Researcher: The target is RelE, a bacterial addiction module toxin, with this sequence: MLKIEKGTKYAVVYTKAFLRDFRRLDKSDRYDLQKLHTIIQQLADGEILDASPRHHRLHGDMQGFFECHIQGDWLLVYERREKELILVAQRTGTHSALFG

The binder is an antibody Fv that starts as: VH: EVQLQESGPSLVKPSQTLSLTCSVTGDSIDKRKMSWIRKFPGNKLEYMGYIDDSGDTGYHPSLKSRISITRDTSKNQYYLQLNSVTTEDTATYYCARDKLGYWGQGTSVTVSS VL: DIVLTQSPATLSVTPGDSVSLSCRASQSSMLFNHWYQQKSHESPRLLIKYLFLLASGIPSRFSGSGSGTDFTLSINSVETEDFGMYFCQQGNNTPNTFGGGTKLEIK

In silico complex, binder last:
């Protein structure tokens, strides 16, 4: 796990699974990782993303996590732990890469 | 194997326009991002700007009024134009591809009267 | 502009030593901190991207770490081929900026 603090309401925690996903996206050369960074920054600042379909609660095995769309079918799966003031970046990638 | 090669004049007079070419071999530049970086005397690096895969550009604010980055995908080349140069523009100029793992060898440019 | 301050300016070591090079940013760059090596008469070479990912072909003795505004490049057991300049870069904010460099030299 990699934890980054300072300048945000929530400290950001990247899981091992997220870091593997991130490396995969980087190697594919089809993703603008700056867009992912922007969304994570907004979430870490405590911003509430637009209530549009870009932000909704997950169910089933991922109950308690949220997903939001970075671009097209590219998702971020995350959790904000309000008591600890941490944002956990759980997974990122296309729906089929994450759930298929 | 991808290679980038900068070319252009080694000496430019103050107030003139510096024009450099980055020639790419081993891959198409279509759908790629490219950046221009320069290294001043004293080993200071400056990110000058980029042209992305859709042809959109972004420039360092201090250069924005006099810089232009363009490309010609049919020639597999990128271009840097820097207008109204001064001696402070003396540097080694590099082109680098969007993963920044591919850099040209650099071309030294002196701005002097 | 995000200012990156590298320290020390020069680090003199004997081959086999382990070292850490520091980069401090004036604002957080989160994952968007990168490290480059430049040897005399060569172009910069990407070492570390996105804080901790090794670039292709880079030996595992190199590693990156950091939190907030403080970033570190570590070299475990310096080899003779490692001497040269090292630069950090942030890609988080426009304009992208580089640190002033650290020279790694033989003691």
């Amino acid at each position: 796990m990699l934890k980054i603090e300072k300048g945000t309401k929530y400290a950001v925690v990247y899981t091992k699974a997220f870091l593997r996903d991130f490396r995969r996206l980087d190697k594919s050369d089809r993703y603008d990782l700056q867009k992912l960074h922007t969304i994570i920054q907004q979430l870490a600042d405590g911003e509430i993303l637009d209530a549009s379909p870009r932000h909704h609660r997950l169910h089933g095995d991922m109950q308690g996590f949220f997903e939001c769309h970075i671009q097209g079918d590219w998702l971020l799966v995350y959790e904000r732990r309000e008591k600890e003031l941490i944002l956990v970046a759980q997974r990122t990638g296309t729906h089929s890469a994450l759930f298929g | 194997e991808v290679q980038l090669q900068e070319s252009g004049p080694s000496l430019v007079k103050p107030s003139q326009t510096l024009s450099l070419t980055c020639s790419v071999t081993g891959d198409s530049i279509d759908k790629r991002k490219m950046s221009w970086i320069r290294k001043f005397p004293g080993n200071k690096l400056e990110y000058m700007g980029y042209i992305d895969d859709s042809g959109d550009t972004g420039y360092h604010p201090s250069l924005k009024s006099r810089i232009s980055i363009t490309r010609d995908t049919s020639k597999n080349q990128y271009y840097l134009q820097l207008n109204s140069v001064t001696t402070e523009d003396t540097a080694t100029y590099y082109c680098a591809r969007d993963k920044l793992g591919y850099w040209g060898q650099g071309t030294s440019v002196t701005v002097s009267s | 502009d995000i200012v990156l301050t590298q320290s020390p300016a020069t680090l003199s070591v004997t081959p086999g030593d382990s070292v850490s090079l520091s980069c401090r940013a004036s604002q957080s760059s989160m994952l968007f901190n990168h490290w480059y090596q430049q040897k005399s008469h060569e172009s910069p070479r990407l070492l570390i991207k996105y804080l901790f990912l090794l670039a292709s072909g880079i030996p595992s003795r190199f590693s990156g770490s950091g939190s907030g505004t403080d970033f570190t490049l570590s070299i475990n057991s310096v080899e003779t081929e490692d001497f040269g300049m090292y630069f950090c870069q942030q890609g988080n904010n426009t304009p992208n900026t580089f640190g002033g460099g650290t020279k790694l030299e033989i003691k």

Where is the site?

Modeller: It spans target helices bearing L19, F22, R23, D26, L33, Q34, H37 and Q41, strand residues L2, I4, V12 and Y14, and nearby loops. All structures and binding outcomes here are computed; none is measured. Binder residues are marked heavy or light, and numbering runs sequentially along each chain rather than by an antibody scheme.

Researcher: In the first round, does light F32->M/L53->F make the binder less effective?

Modeller: No, it is predicted to be more effective, and becomes the baseline, the best design so far. In CDR-L1, light M32 keeps target Q34 and H37 but gives up L33. In CDR-L2, light F53 adds target L19 to the leucine's contacts with F22 and R23. The broader ring may cover that nonpolar patch better, though neither edit can be credited alone.

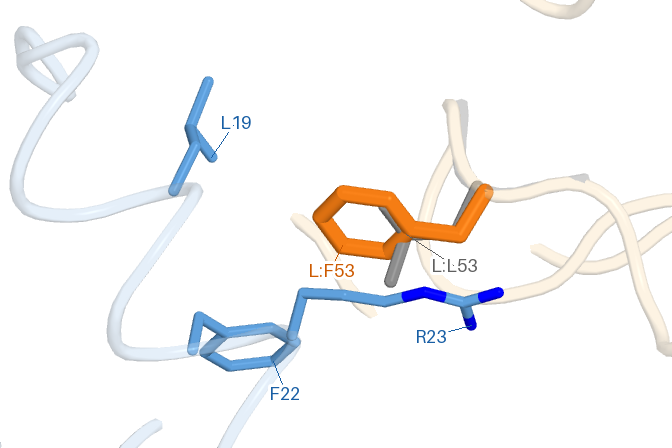
Light L53->F, with the old side chain gray, the new one orange, and target L19, F22 and R23 blue. The close-ups each come from a single predicted structure, whose polar contacts are dashed; only those that persist from model to model count as bonds in the text.

Researcher: Does light Y50->Q/F52->Y improve recognition of the target?

Modeller: No, predicted recognition worsens sharply, so the baseline stays. In CDR-L2, light Y50 rests against target F22, D26 and L33, and light F52 against target K3 and L19. The variant cannot be placed reliably. Losing the ring at light 50 could be responsible, but so could the hydroxyl added at light 52.

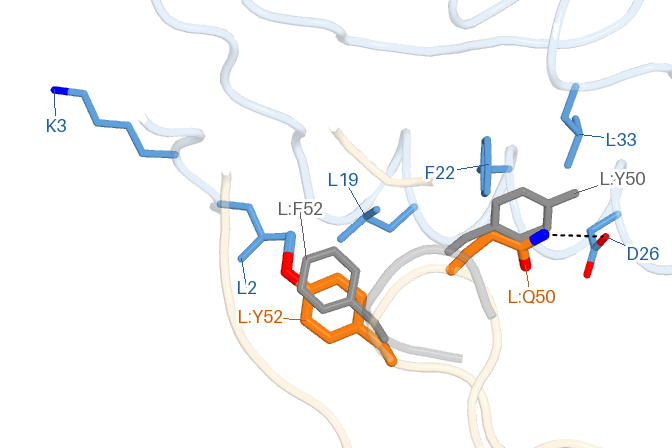
Light Y50->Q/F52->Y with target K3, L19, F22, D26 and L33.

Researcher: What does light Y50->G do to affinity?

Modeller: It greatly lowers predicted affinity, and no dependable complex emerges. Glycine has no side chain to meet target F22, D26 and L33, which suggests that the tyrosine is an anchor.

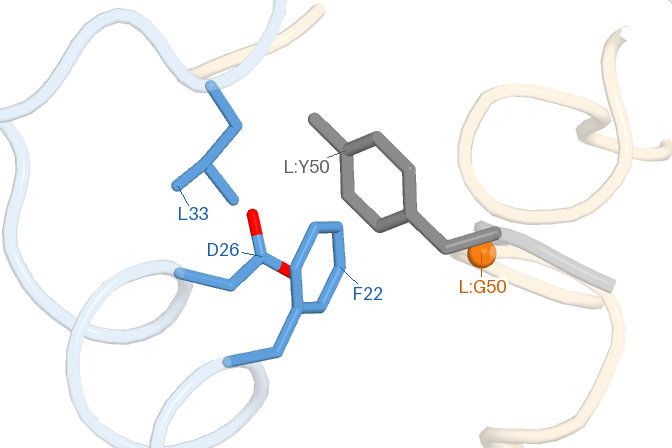
Light Y50->G with target F22, D26 and L33.

Researcher: What is the net effect of light L31->G/Y50->F?

Modeller: A large net loss in modelled binding, with no trustworthy placement. Glycine removes the CDR-L1 leucine that lies against target Y14 and F22, while phenylalanine keeps the ring at light 50 but drops its hydroxyl. The pairing leaves open whether that hydroxyl matters.

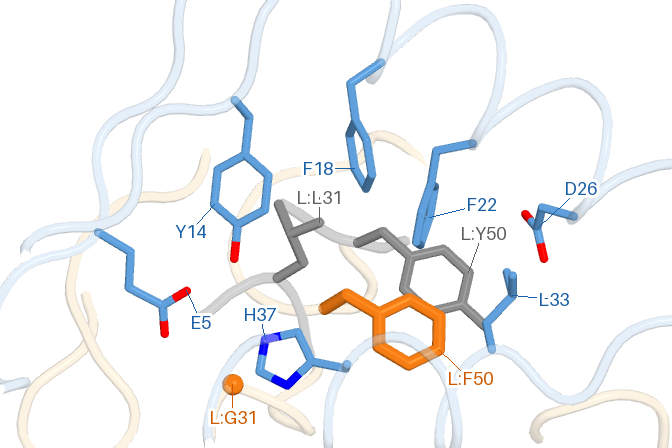
Light L31->G/Y50->F with target Y14, F22, D26 and L33.

Researcher: Is the light Y50->H variant a stronger binder?

Modeller: No, it is predicted to be weaker. Histidine still meets target F22 and L33, but not D26, against which light K49 now packs. Light F52 trades target L19 for L2, and light N92 gains a backbone hydrogen bond to target Q34. The smaller, more polar ring probably fills the space less well.

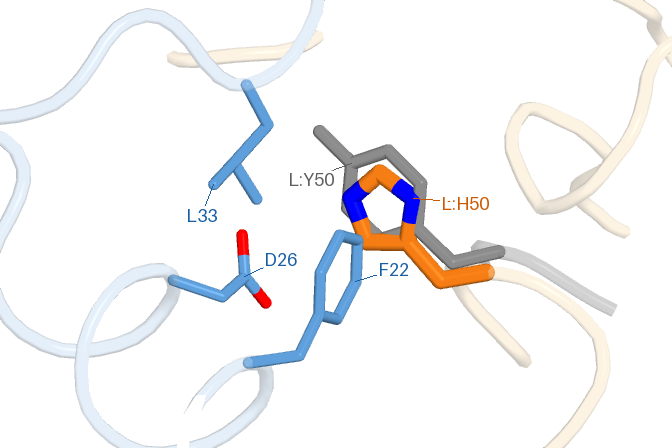
Light Y50->H with target F22, D26 and L33.

Researcher: True or false: light Y50->W would cost some binding.

Modeller: True, the prediction is that binding is lost. Yet tryptophan keeps the tyrosine's partners and adds a hydrogen bond to target D26, while light G91 gains a backbone hydrogen bond to target Q34. Light F53 does lose target L19, so the larger ring may shift its neighbours, but the contacts don't clearly explain the loss.

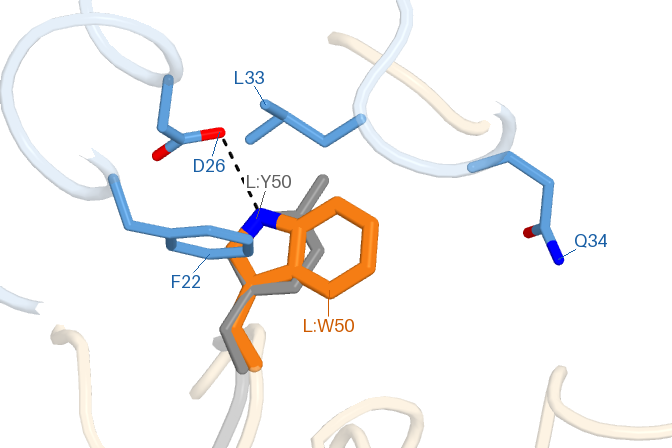
Light Y50->W with target F22, D26, L33 and Q34.

Researcher: Does light M32->L/Y50->N render the binder less effective?

Modeller: Yes, far less effective in the prediction, with its position unresolved. A branched leucine replaces the flexible methionine beside target Q34 and H37, and a small amide replaces the ring beside target F22 and L33. The earlier rounds make losing the tyrosine the likelier cause, though it isn't isolated here.

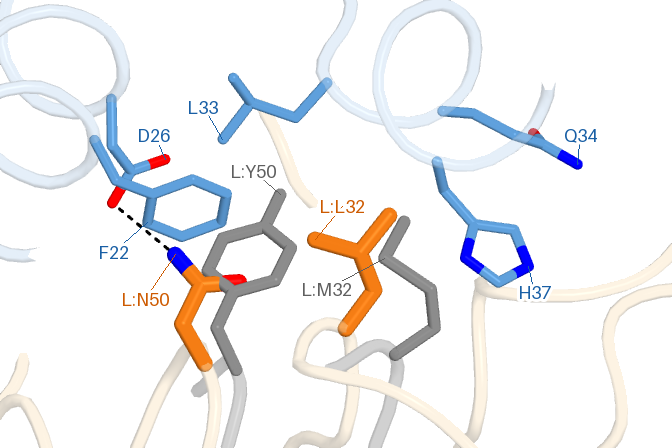
Light M32->L/Y50->N with target F22, D26, L33, Q34 and H37.

Researcher: Does light L31->S confer improved recognition?

Modeller: No, computed recognition is much worse, and there is no reliable bound structure. Serine is short and polar, so it presumably cannot replace leucine's hydrophobic contact with the rings of target Y14 and F22.

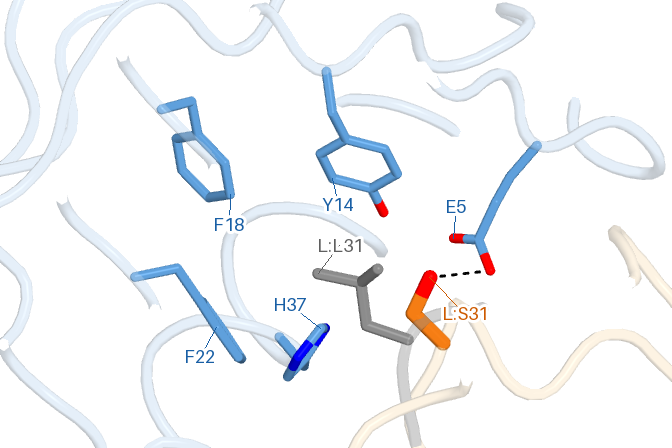
Light L31->S with target Y14, F18 and F22.

Researcher: What does light M32->T/L54->T do to affinity?

Modeller: It lowers expected affinity steeply. In the baseline, light M32 lies along target Q34 and H37, and light L54 makes a backbone hydrogen bond to target R23. Threonine may lack methionine's reach, but with paired edits and no credible complex, the cause stays uncertain.

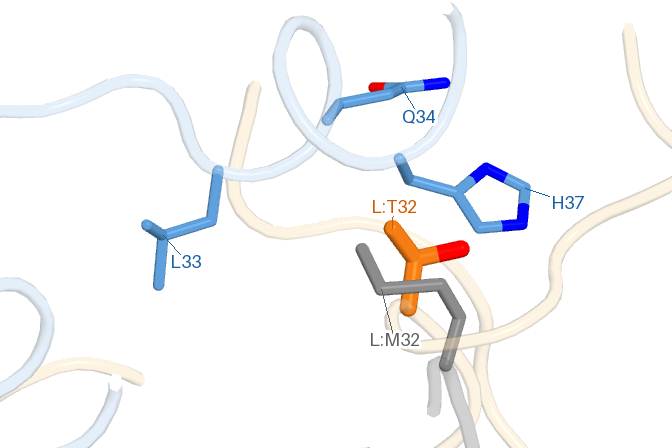
Light M32->T with target L33, Q34 and H37.

Researcher: What is the net effect of putting light M30->Y into the baseline?

Modeller: A predicted net gain in binding, so the edit carries forward. The CDR-L1 methionine touches target E5, V12, H37 and Q41, whereas tyrosine keeps only V12 and H37. Elsewhere, light K49 packs against target D26, light F52 reaches target L2, and light G91 gains a backbone hydrogen bond to target Q34, while light F53 loses target L19. A rigid ring may fit better, but these contacts alone don't account for the gain.

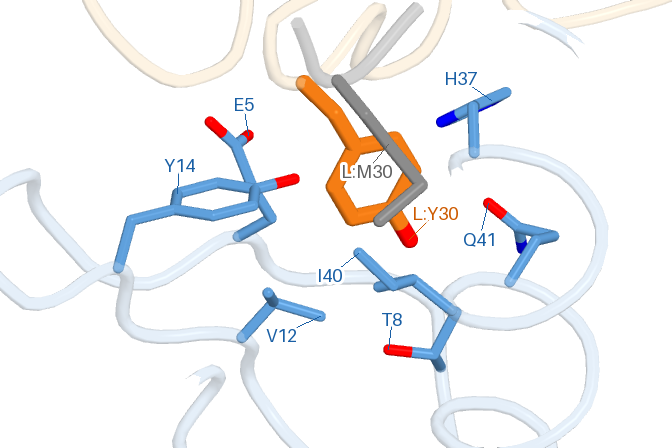
Light M30->Y with target E5, V12, H37 and Q41.

Researcher: Is light L31->G, on this new baseline, a stronger binder?

Modeller: No, it is modelled as far weaker and cannot be positioned with confidence. The leucine now touches target Y14, L19 and F22. As with serine, the likely problem is lost nonpolar bulk, and glycine may also loosen the loop.

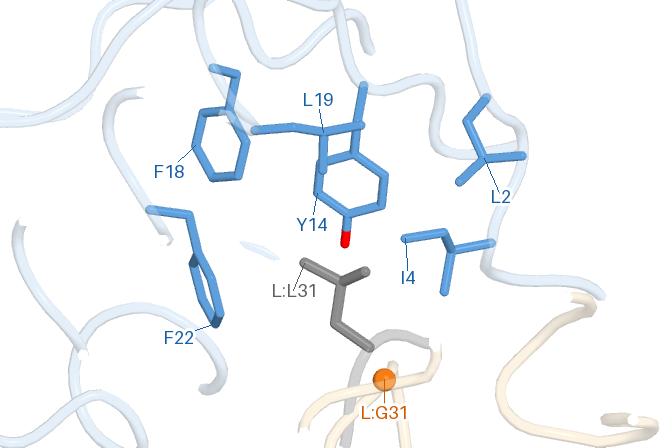
Light L31->G with target Y14, L19 and F22.

Researcher: True or false: heavy D98->H would cost some binding.

Modeller: False; predicted binding stays about the same, and the baseline stands. In CDR-H3, heavy D98 sits near the similarly charged target D29. Histidine removes that pairing but makes no lasting contact. Heavy K99 gains a hydrogen bond to target Y31's backbone while losing its salt bridge and backbone hydrogen bond with target D26, so the changes may cancel.

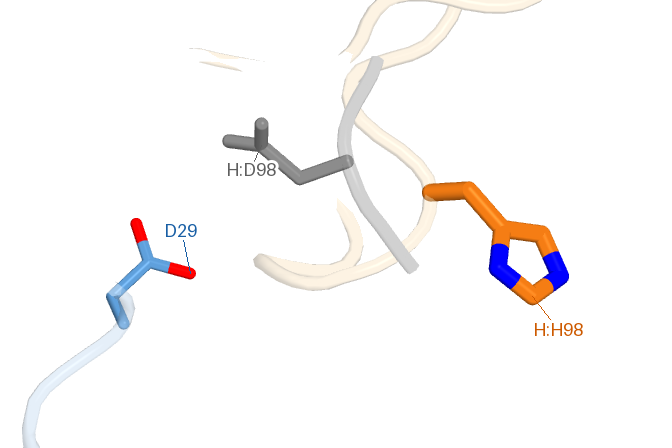
Heavy D98->H with target D29.

Researcher: Does light S29->V/G91->L make the binder less effective?

Modeller: No, it is computed to be more effective, and both edits join the baseline. Light 29, in CDR-L1, has no persistent target contact either way. In CDR-L3, light 91 exchanges its backbone hydrogen bond to target Q34 for a glancing touch. Light Y30 gains a hydrogen bond to target K6's backbone, so the benefit may be indirect, through loop positioning by either edit or both.

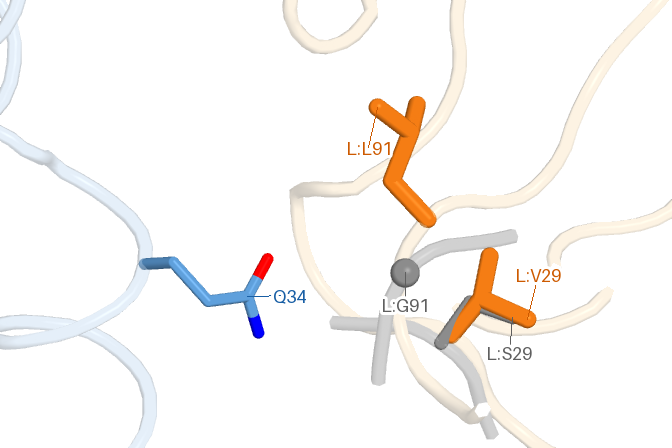
Light S29->V/G91->L with target Q34.

Researcher: Does light N92->L improve recognition?

Modeller: No, predicted recognition worsens. The CDR-L3 asparagine hydrogen-bonds to target H37, whereas leucine only leans on it. Light M32 gains target L33, but light Y30 loses its packing with target I4 and its hydrogen bonds to target T8 and the K6 backbone. The polar link probably helps align this region.

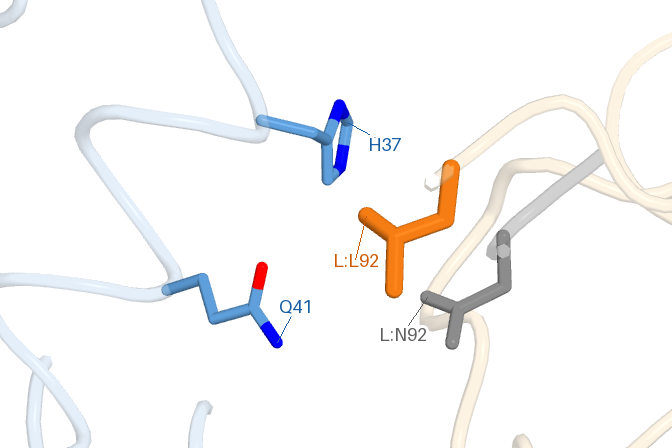
Light N92->L with target H37 and Q41.

Researcher: What does light L54->R do to affinity?

Modeller: Nothing meaningful; predicted affinity holds steady, and the edit isn't kept. On this baseline, neither residue at this CDR-L2 position consistently touches the target, which may be why the charge is tolerated.

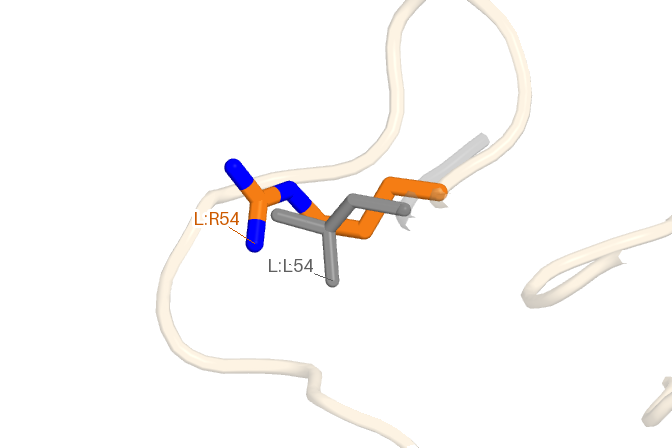
Light L54->R, with no target residue close enough to draw.

Researcher: Which design is best overall?

Modeller: The one carrying light S29->V/M30->Y/F32->M/L53->F/G91->L. It is predicted to bind far better than the start, with moderate confidence in its interface. Its sequence is: VH: EVQLQESGPSLVKPSQTLSLTCSVTGDSIDKRKMSWIRKFPGNKLEYMGYIDDSGDTGYHPSLKSRISITRDTSKNQYYLQLNSVTTEDTATYYCARDKLGYWGQGTSVTVSS VL: DIVLTQSPATLSVTPGDSVSLSCRASQSVYLMNHWYQQKSHESPRLLIKYLFFLASGIPSRFSGSGSGTDFTLSINSVETEDFGMYFCQQLNNTPNTFGGGTKLEIK

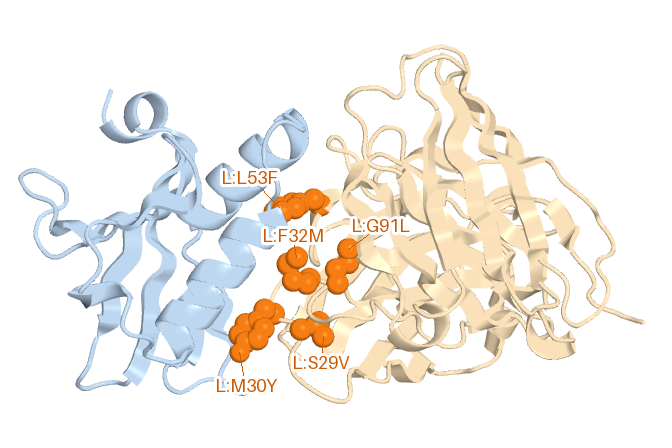
The final complex, with the target pale blue, the binder pale orange, and side chains that differ from the start as orange spheres.

Researcher: What does this target want from a binder?

Modeller: The predictions favor a largely nonpolar light-chain surface around target F22. That means leucine at light 31, also against target Y14 and L19, and tyrosine at light 50, also against target D26 and L33.

Around target H37, they favor asparagine at light 92 for its hydrogen bond, and tyrosine at light 30, which ends up covering target I4, V12, H37 and Q41 and hydrogen-bonding to T8 and the K6 backbone. Heavy K99 and light K49 supply salt bridges to target D26, though neither is varied.

Flexible light M32 and aromatic light F53 are supported only as a pair, as are light V29 and L91.

The predictions argue against glycine or serine at light 31, leucine at light 92, and replacing light Y50, even with histidine or tryptophan. As the tryptophan shows, added hydrogen bonds need not mean better predicted binding.